Mutating an antibody Fv against a DUF6898 domain-containing protein

The target was a DUF6898 domain-containing protein from a Rhodospirillales bacterium: MEYKNVKLRKVYFEFHQVGRARKCVAIDPITGREITMVCAPGYSVSALKKMAARKLAYVIWKDREKRRQT

The starting Fv, with each chain numbered sequentially: VH: EVQLVESGGGLVQPGGSLRLSCAASGFTFSRRFMSWVRQAPGKGLEWVATIDYRPSDTYYLDSVKGRFTISRDSSKNTLYLQMNSLRAEDTAVYYCAPLGSDDLGYWGQGTLVTVSS VL: DIQMTQSPSSLSASVGDRVTITCKASQNIDNYLAWYQQKPGKAPKTLIYLASFLQTGVPSRFSGSGSGTDFTLTISSLQPEDFATYFCLQYRSDKSTFGQGTKVEIK

This is the structural model for those sequences.
């Protein structure tokens, strides 16, 4: 599994309050892909950004692997 | 299916203005790099401008800076290039593209801008 | 600004030949390099993104390699439909830059 090799030149983050949940959206503007993550309580903004960026890299890697094998 | 359609080109005198549009279908512009690329007759491809995630984060070819403005309207899924103070050397076919994208294999057909007396 | 230098500017080859086109960046661009194909009178299309990833629908005879400053597009067995001009693009910086193009003619 090589998703740690996905380079993200830029990642943008948005934080939203949706009802009682706080959500973090991470966006890669080159591919236009984004993910939404529920913000766990007790984590710093920096930690939440790292977690969301990691999820985004995984999604991008997974999409590329799917295209390569079809 | 993803499509990009450029429009708004035409014949214009030096010093004139045109506004180009690029309408997208099959994907959303609002959160990605979008670029204008031009090609003068018989010449290669030349990057013109890019708009980033935030509308204020824009980048321009030095020769067009101050004359051209890239923008977008996310509600219309449309990219724009406002071209002012046009010069003969701006004559080209203009394309819009999400440069470096992994989900768009084809560019649109472009729109021709001719700047001539 | 980052300059991209493509080699050669043009070439002639026979059907079945292996064709190699190179692109050199004036500074490190990691793997933020794309290759485009343009046929006469047509819009460009994407062949390769991130230096080595093949765009959907592009034949497997096309491949890309390299990182940093030196990049190569290879056509393993040239076909008649590959007559075209090929461009590299760096998109590492916010000001993207194309190479000058390589015209491939089939003998």
């Amino acid at each position: 599994m090589e998703y740690k090799n996905v380079k993200l030149r830029k990642v943008y983050f948005e934080f939203h309050q949706v009802g009682r949940a706080r959500k973090c959206v991470a966006i890669d503007p080159i591919t236009g892909r984004e993910i939404t993550m529920v913000c766990a309580p007790g984590y710093s903004v920096s930690a939440l950004k790292k977690m969301a960026a990691r999820k985004l890299a995984y999604v991008i890697w997974k999409d590329r692997e799917k295209r390569r094998q079809t | 299916e993803v499509q990009l359609v450029e429009s708004g080109g035409g014949l214009v005198q030096p010093g004139g203005s045109l506004r180009l549009s690029c309408a997208a279908s099959g994907f959303t512009f609002s959160r990605r790099f979008m670029s204008w690329v031009r090609q003068a007759p018989g010449k290669g491809l030349e990057w013109v401008a890019t708009i980033d995630y935030r509308p204020s984060d824009t980048y321009y070819l030095d020769s067009v800076k101050g004359r051209f403005t890239i923008s977008r309207d996310s509600s219309k899924n449309t990219l724009y290039l406002q071209m002012n103070s046009l010069r003969a050397e701006d004559t080209a076919v203009y394309y819009c593209a999400p440069l470096g994208s992994d989900d768009l294999g084809y560019w649109g057909q472009g729109t021709l801008v001719t700047v001539s007396s | 600004d980052i300059q991209m230098t493509q080699s050669p500017s043009s070439l002639s080859a026979s059907v079945g030949d292996r064709v190699t086109i190179t692109c050199k960046a004036s500074q490190n661009i990691d793997n933020y390099l794309a290759w485009y194909q343009q046929k006469p009178g047509k819009a460009p299309k994407t062949l390769i993104y991130l230096a080595s990833f093949l765009q959907t629908g592009v034949p497997s005879r096309f491949s890309g390699s390299g990182s940093g400053t030196d990049f190569t597009l290879t056509i393993s067995s040239l076909q008649p439909e590959d007559f075209a001009t090929y461009f590299c693009l760096q998109y590492r910086s916010d000001k993207s830059t194309f190479g000058q193009g390589t015209k491939v003619e089939i003998k």

Every structure and effect described here came from a model's prediction of the interface, and none was measured.

1. Light-chain D94Y replaced a CDR-L3 aspartate that formed salt bridges with target Arg9 and Lys10. The candidate ranked far worse, and the starting design remained the baseline. The model could not place the mutant reliably on the target, but losing a negative charge beside these basic residues was a likely cause.

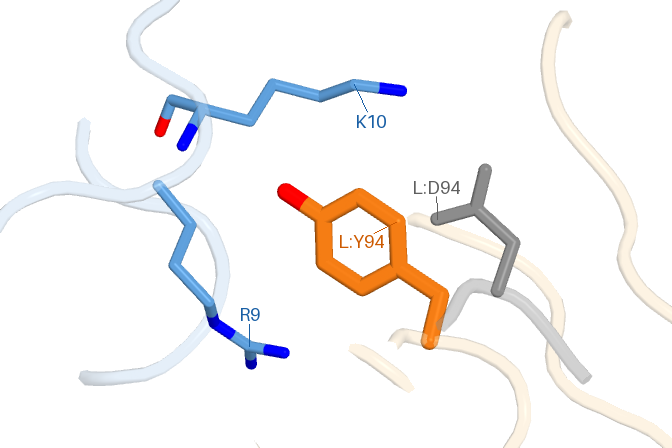
Light-chain D94Y near target Arg9 and Lys10, with the old side chain gray, the new one orange and target residues blue. These views use one predicted model apiece and draw its polar contacts as dashes; the text goes by what most predictions agree on, which may be fewer bonds.

2. Heavy-chain F33E changed a CDR-H1 phenylalanine that lay against target Arg9, Lys10, Pro29 and Ile30 and shared a backbone-to-backbone hydrogen bond with Pro29. Predicted binding was essentially unchanged, so the baseline stayed. Glutamate kept the Pro29 contacts and gained a salt bridge to Arg9, which may have compensated for the lost aromatic packing.

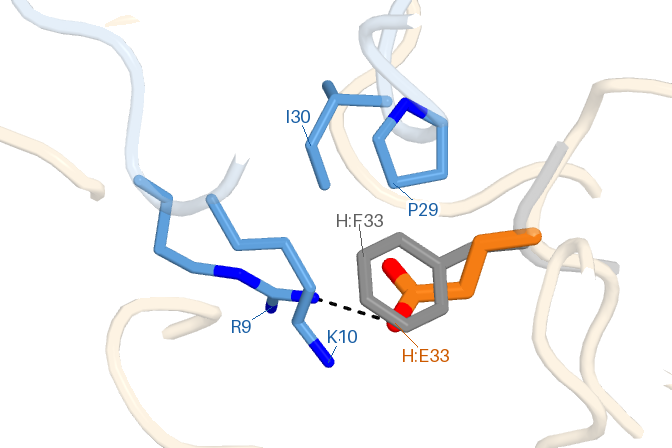
Heavy-chain F33E with target Arg9, Lys10, Pro29 and Ile30.

3. Light-chain R92K altered a CDR-L3 arginine that hydrogen-bonded to target Arg9 through its backbone and rested against it despite their like charges. The calculation had no clear preference, and arginine was retained. Lysine preserved only the backbone bond, so relief from repulsion perhaps balanced the loss of packing.

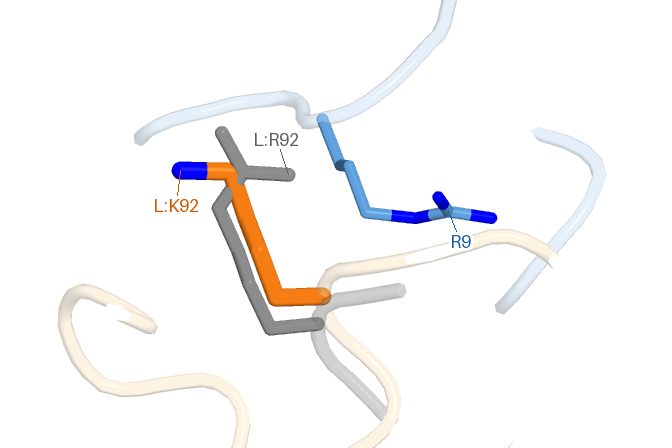
Light-chain R92K beside target Arg9.

4. Heavy-chain Y53M exchanged a CDR-H2 tyrosine that packed against target Tyr12 and Glu14 and hydrogen-bonded to the latter. The candidate ranked level with the baseline and was set aside. Methionine lost the hydrogen bond but covered both residues and reached Ile27, suggesting that a flexible hydrophobic side chain could also serve on these target strands.

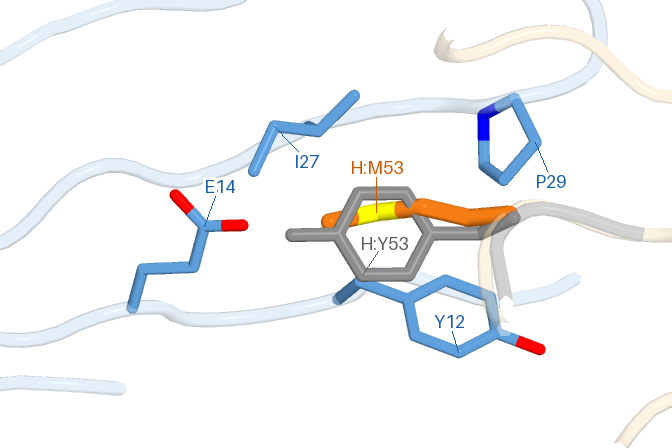
Heavy-chain Y53M with target Tyr12, Glu14, Ile27 and Pro29.

5. This candidate combined heavy-chain D57W/light-chain Q55E. Heavy-chain Asp57 in CDR-H2 only grazed target Tyr12, and light-chain Gln55 in CDR-L2 had no lasting contact with the target. Predicted binding hardly moved, and neither mutation was kept. Neither new side chain engaged the target consistently, which probably left the added bulk and charge with little to do.

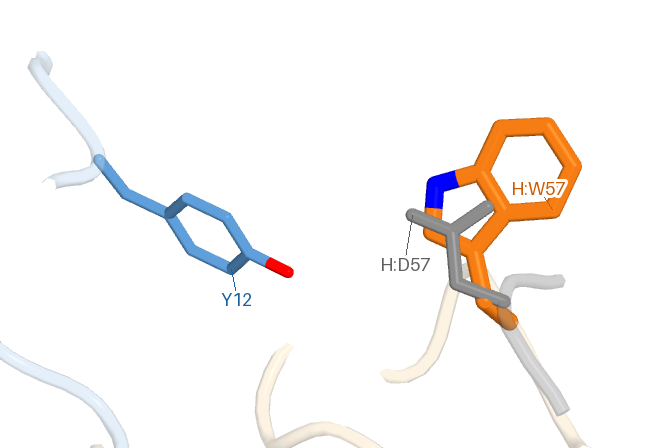
Heavy-chain D57W near target Tyr12.

6. Heavy-chain Y59R replaced a CDR-H2 tyrosine at the fringe of target Lys10. The calculation disfavored it, leaving the baseline in place. Arginine brought a positive charge close to that lysine, and salt bridges from heavy-chain Asp52 to Lys10 and from heavy-chain Asp102 to target Arg67 disappeared. Repulsion at an already basic patch was the likely problem.

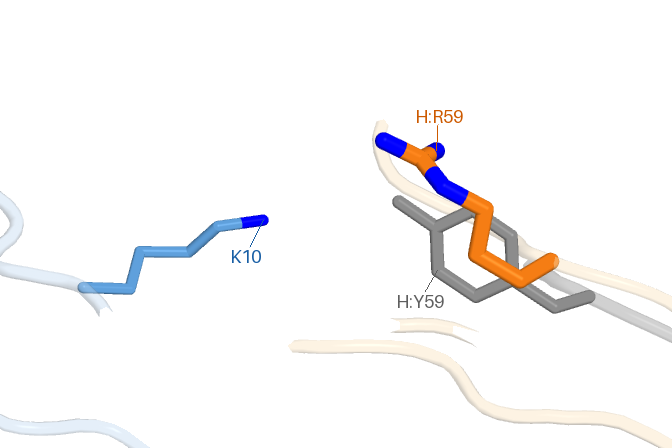
Heavy-chain Y59R beside target Lys10.

7. Heavy-chain D52E lengthened a CDR-H2 aspartate that formed a salt bridge with target Lys10 and both packed against and hydrogen-bonded to target Tyr12. It ranked about the same and was not adopted. Glutamate paired with Arg9 as well as Lys10 and kept the Tyr12 hydrogen bond, so more charge pairing from this position apparently added little.

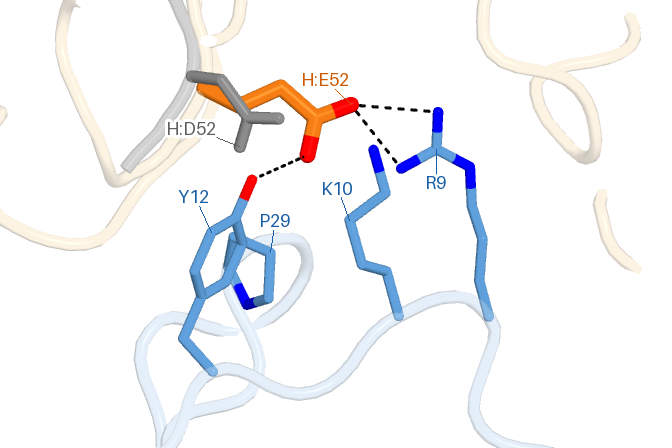
Heavy-chain D52E with target Arg9, Lys10, Tyr12 and Pro29.

8. In heavy-chain R31F/light-chain Y49S, the original CDR-H1 arginine formed salt bridges with target Glu14 and Glu34 and leaned on Ile27, while the framework tyrosine had no stable target contact. Predicted binding was reduced, and the pair was dropped. Phenylalanine packed against Ile27 and Glu34 but could not pair with the acids, and serine stayed clear of the target. The missing salt bridges were a plausible cause, although the mutations were not separated.

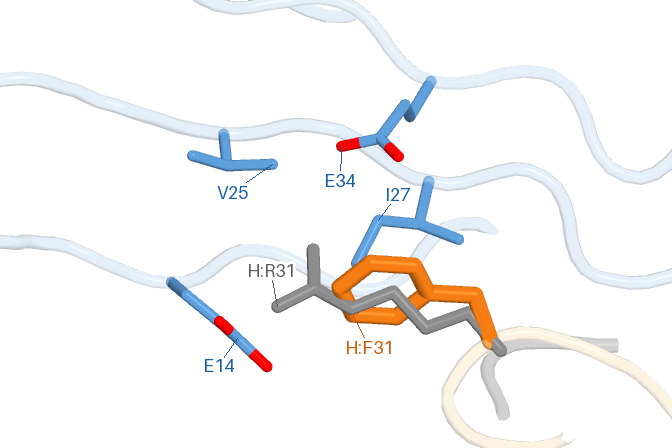
Heavy-chain R31F with target Glu14, Val25, Ile27 and Glu34.

9. Heavy-chain D52S returned to the aspartate that contacted target Lys10 and Tyr12. This candidate ranked better and became the baseline. Serine gave up the salt bridge but kept the hydrogen bond to Tyr12. Nearby, heavy-chain Arg54 settled against Tyr12 and bonded to the backbone of target Phe13, while heavy-chain Asp57 hydrogen-bonded to Tyr12. A small neutral residue may have let CDR-H2 fit this strand more closely than either acid did.

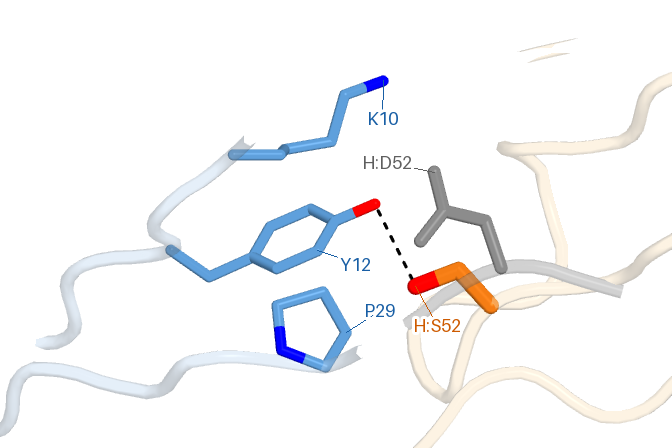
Heavy-chain D52S with target Lys10, Tyr12 and Pro29.

10. Heavy-chain D57N/light-chain D94G removed two negative charges. Heavy-chain Asp57 now packed against and hydrogen-bonded to target Tyr12, and light-chain Asp94 still paired with target Arg9 and Lys10. The calculation strongly disfavored the candidate, which was discarded. No trustworthy binding arrangement emerged. The result echoed D94Y and pointed toward the lost salt bridges, though D57N could have contributed.

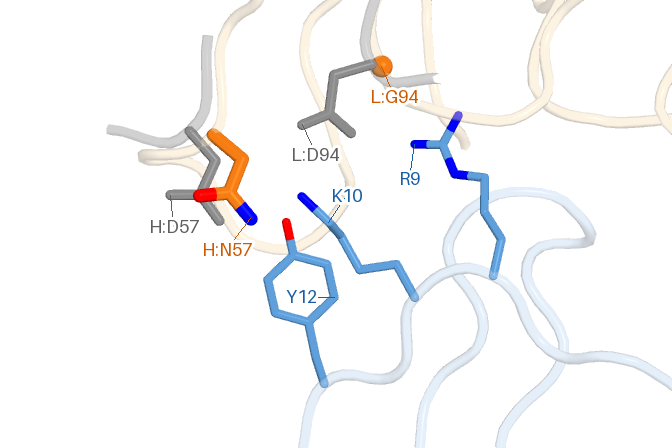
Heavy-chain D57N/light-chain D94G, overlaid on the earlier design's pose, with target Arg9, Lys10 and Tyr12.

11. Heavy-chain D102E/light-chain Y32F made two conservative changes. In this baseline, the CDR-H3 aspartate touched target Thr31 and formed a salt bridge with Arg64. The CDR-L1 tyrosine hydrogen-bonded to the backbone of target Lys7 and packed against Arg9 and Ile30. Predicted binding improved, and both mutations entered the baseline. The longer glutamate still touched Thr31 and reached both Arg64 and Arg67 on the target helix, while phenylalanine traded the hydrogen bond for packing against Lys7. Either change, or both, could have produced the gain.

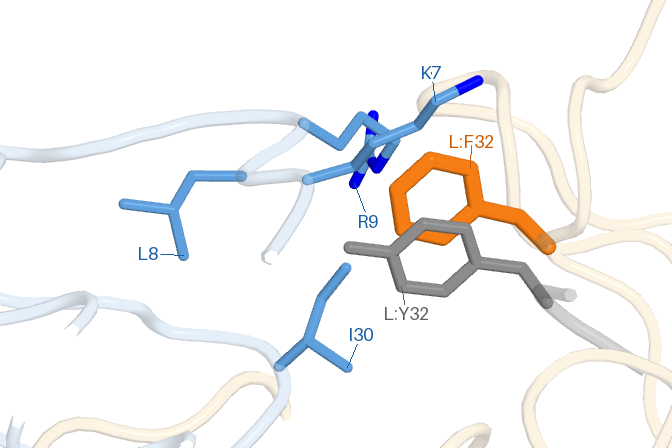
Light-chain Y32F with target Lys7, Leu8, Arg9 and Ile30.

12. Heavy-chain F29I changed a CDR-H1 residue that made no persistent contact with the target. The candidate ranked worse, so phenylalanine stayed. Isoleucine did not engage the target either, but heavy-chain Ser52 and Arg54 lost contacts with target Tyr12, and heavy-chain Arg31 no longer packed against target Glu34. Phenylalanine here commonly supports CDR-H1 from beneath, so the effect was probably indirect.

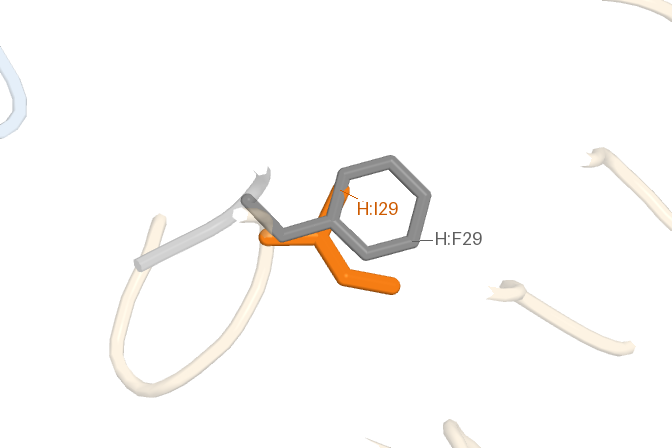
Heavy-chain F29I, with no target residue near enough to show.

13. Light-chain Y49G removed the framework tyrosine's side chain, which by now hydrogen-bonded to target Arg67. The calculation was indifferent, and tyrosine was kept. Glycine lost that bond, but light-chain Leu50 and Phe53 gained packing against target Arg64 and Arg68, respectively, perhaps making up the difference.

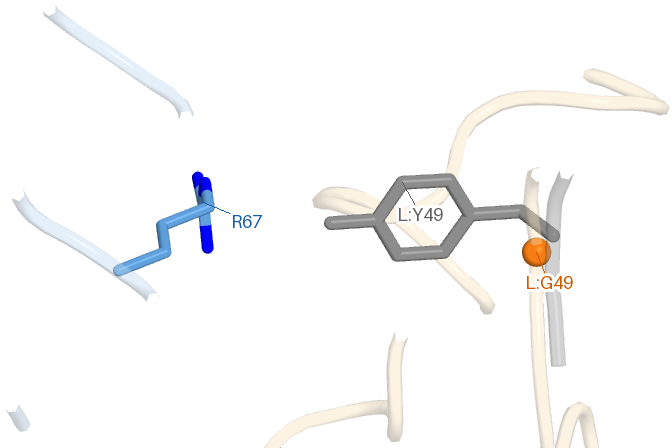
Light-chain Y49G near target Arg67.

14. Heavy-chain R32V/light-chain Y49W paired a CDR-H1 arginine that skimmed the target's Pro29 to Gly32 loop with the tyrosine bonded to target Arg67. Predicted binding was sharply reduced, and the baseline held. Valine remained at the loop's edge. Tryptophan packed against Arg67, whose salt bridge switched from heavy-chain Glu102 to heavy-chain Asp103. The larger ring may have disturbed this site, but the contacts did not clearly explain so large a loss, and R32V could also have been responsible.

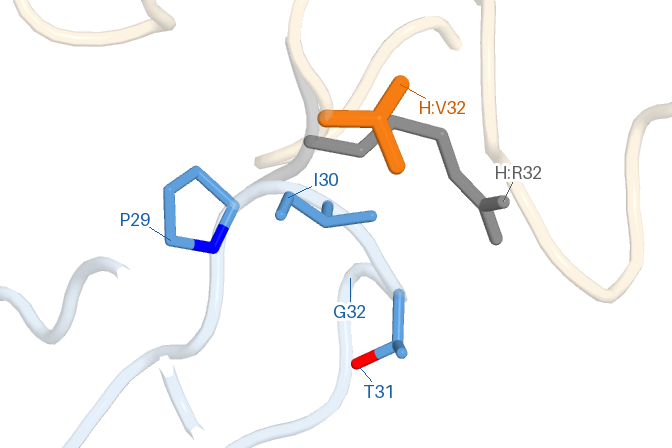
Heavy-chain R32V beside target Pro29, Ile30, Thr31 and Gly32.

15. Light-chain L50V shortened a CDR-L2 leucine that only brushed target Arg64. The calculation favored the mutation, and it joined the baseline. Although smaller, valine packed against Arg64. Its compact, branched shape probably fitted better beside the target helix.

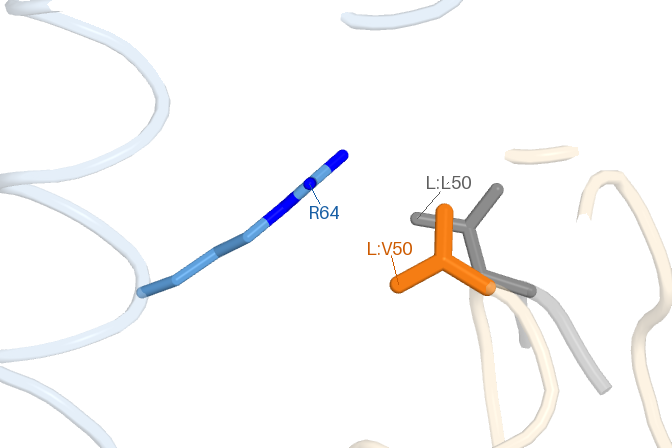
Light-chain L50V beside target Arg64.

16. Light-chain D94W revisited the aspartate paired with target Arg9 and Lys10. The candidate ranked far below the baseline and was rejected. Tryptophan lay against both residues, but the salt bridges were gone, as was a hydrogen bond from heavy-chain Tyr59 to Lys10. Together with the tyrosine and glycine variants, this suggested that the position needed its negative charge.

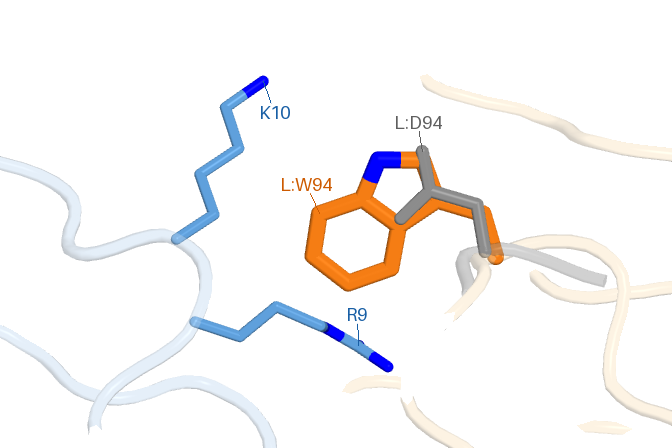
Light-chain D94W with target Arg9 and Lys10.

17. Heavy-chain S101I/E102Y altered adjacent CDR-H3 residues. Ser101 made only glancing contact with target Ile30. Glu102 touched target Thr31, formed salt bridges with Arg64 and Arg67, and bonded to Arg67 through its backbone. Predicted binding was reduced, and neither mutation was carried forward. Isoleucine packed against Ile30, while tyrosine lay against Thr31 and Arg67 and hydrogen-bonded to target Asp63. These contacts probably did not make up for the salt bridges, though neither mutation was tried alone.

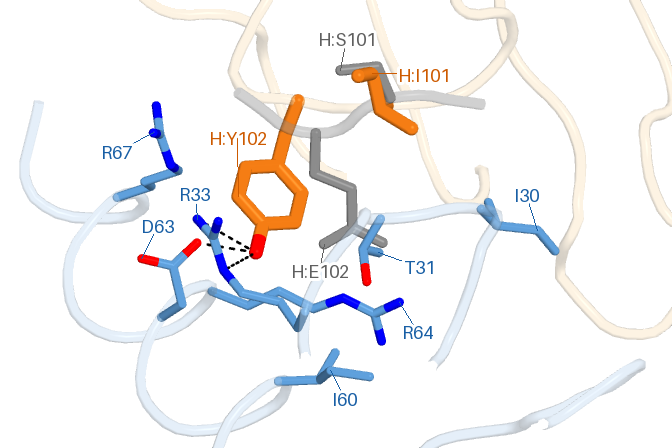
Heavy-chain S101I/E102Y with target Ile30, Thr31, Asp63, Arg64 and Arg67.

The best design was candidate 15, carrying heavy-chain D52S/D102E and light-chain Y32F/L50V. It ranked far better than the starting Fv, and its interface was predicted with confidence.

Its sequences were: VH: EVQLVESGGGLVQPGGSLRLSCAASGFTFSRRFMSWVRQAPGKGLEWVATISYRPSDTYYLDSVKGRFTISRDSSKNTLYLQMNSLRAEDTAVYYCAPLGSEDLGYWGQGTLVTVSS VL: DIQMTQSPSSLSASVGDRVTITCKASQNIDNFLAWYQQKPGKAPKTLIYVASFLQTGVPSRFSGSGSGTDFTLTISSLQPEDFATYFCLQYRSDKSTFGQGTKVEIK

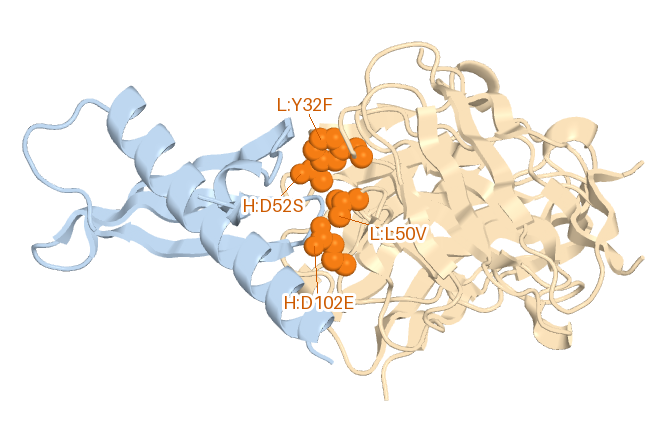
The final complex, with the target pale blue, the binder pale orange and the mutated side chains as orange spheres.

Overall, the predictions favored well-placed complementary charges. The clearest requirement was aspartate at light-chain 94, facing target Arg9 and Lys10. The favored designs also had an acid at heavy-chain 102, ultimately a glutamate reaching target Arg64 and Arg67, and arginine at heavy-chain 31 opposite target Glu14 and Glu34. The evidence for those two positions came from paired mutations.

Around these charges, the calculation favored close fit: a small serine at heavy-chain 52 against target Tyr12, and a compact valine at light-chain 50 against target Arg64. Phenylalanine at light-chain 32, adopted as part of a pair, covered target Lys7 to Arg9 and Ile30. Heavy-chain 33 and 53 and light-chain 92 also lay in the interface, but each tolerated the substitution tried.

The predictions argued against exchanging the key charged residues for aromatic ones, placing a positive charge at heavy-chain 59 beside target Lys10, disturbing heavy-chain Phe29, and combining heavy-chain R32V with light-chain Y49W.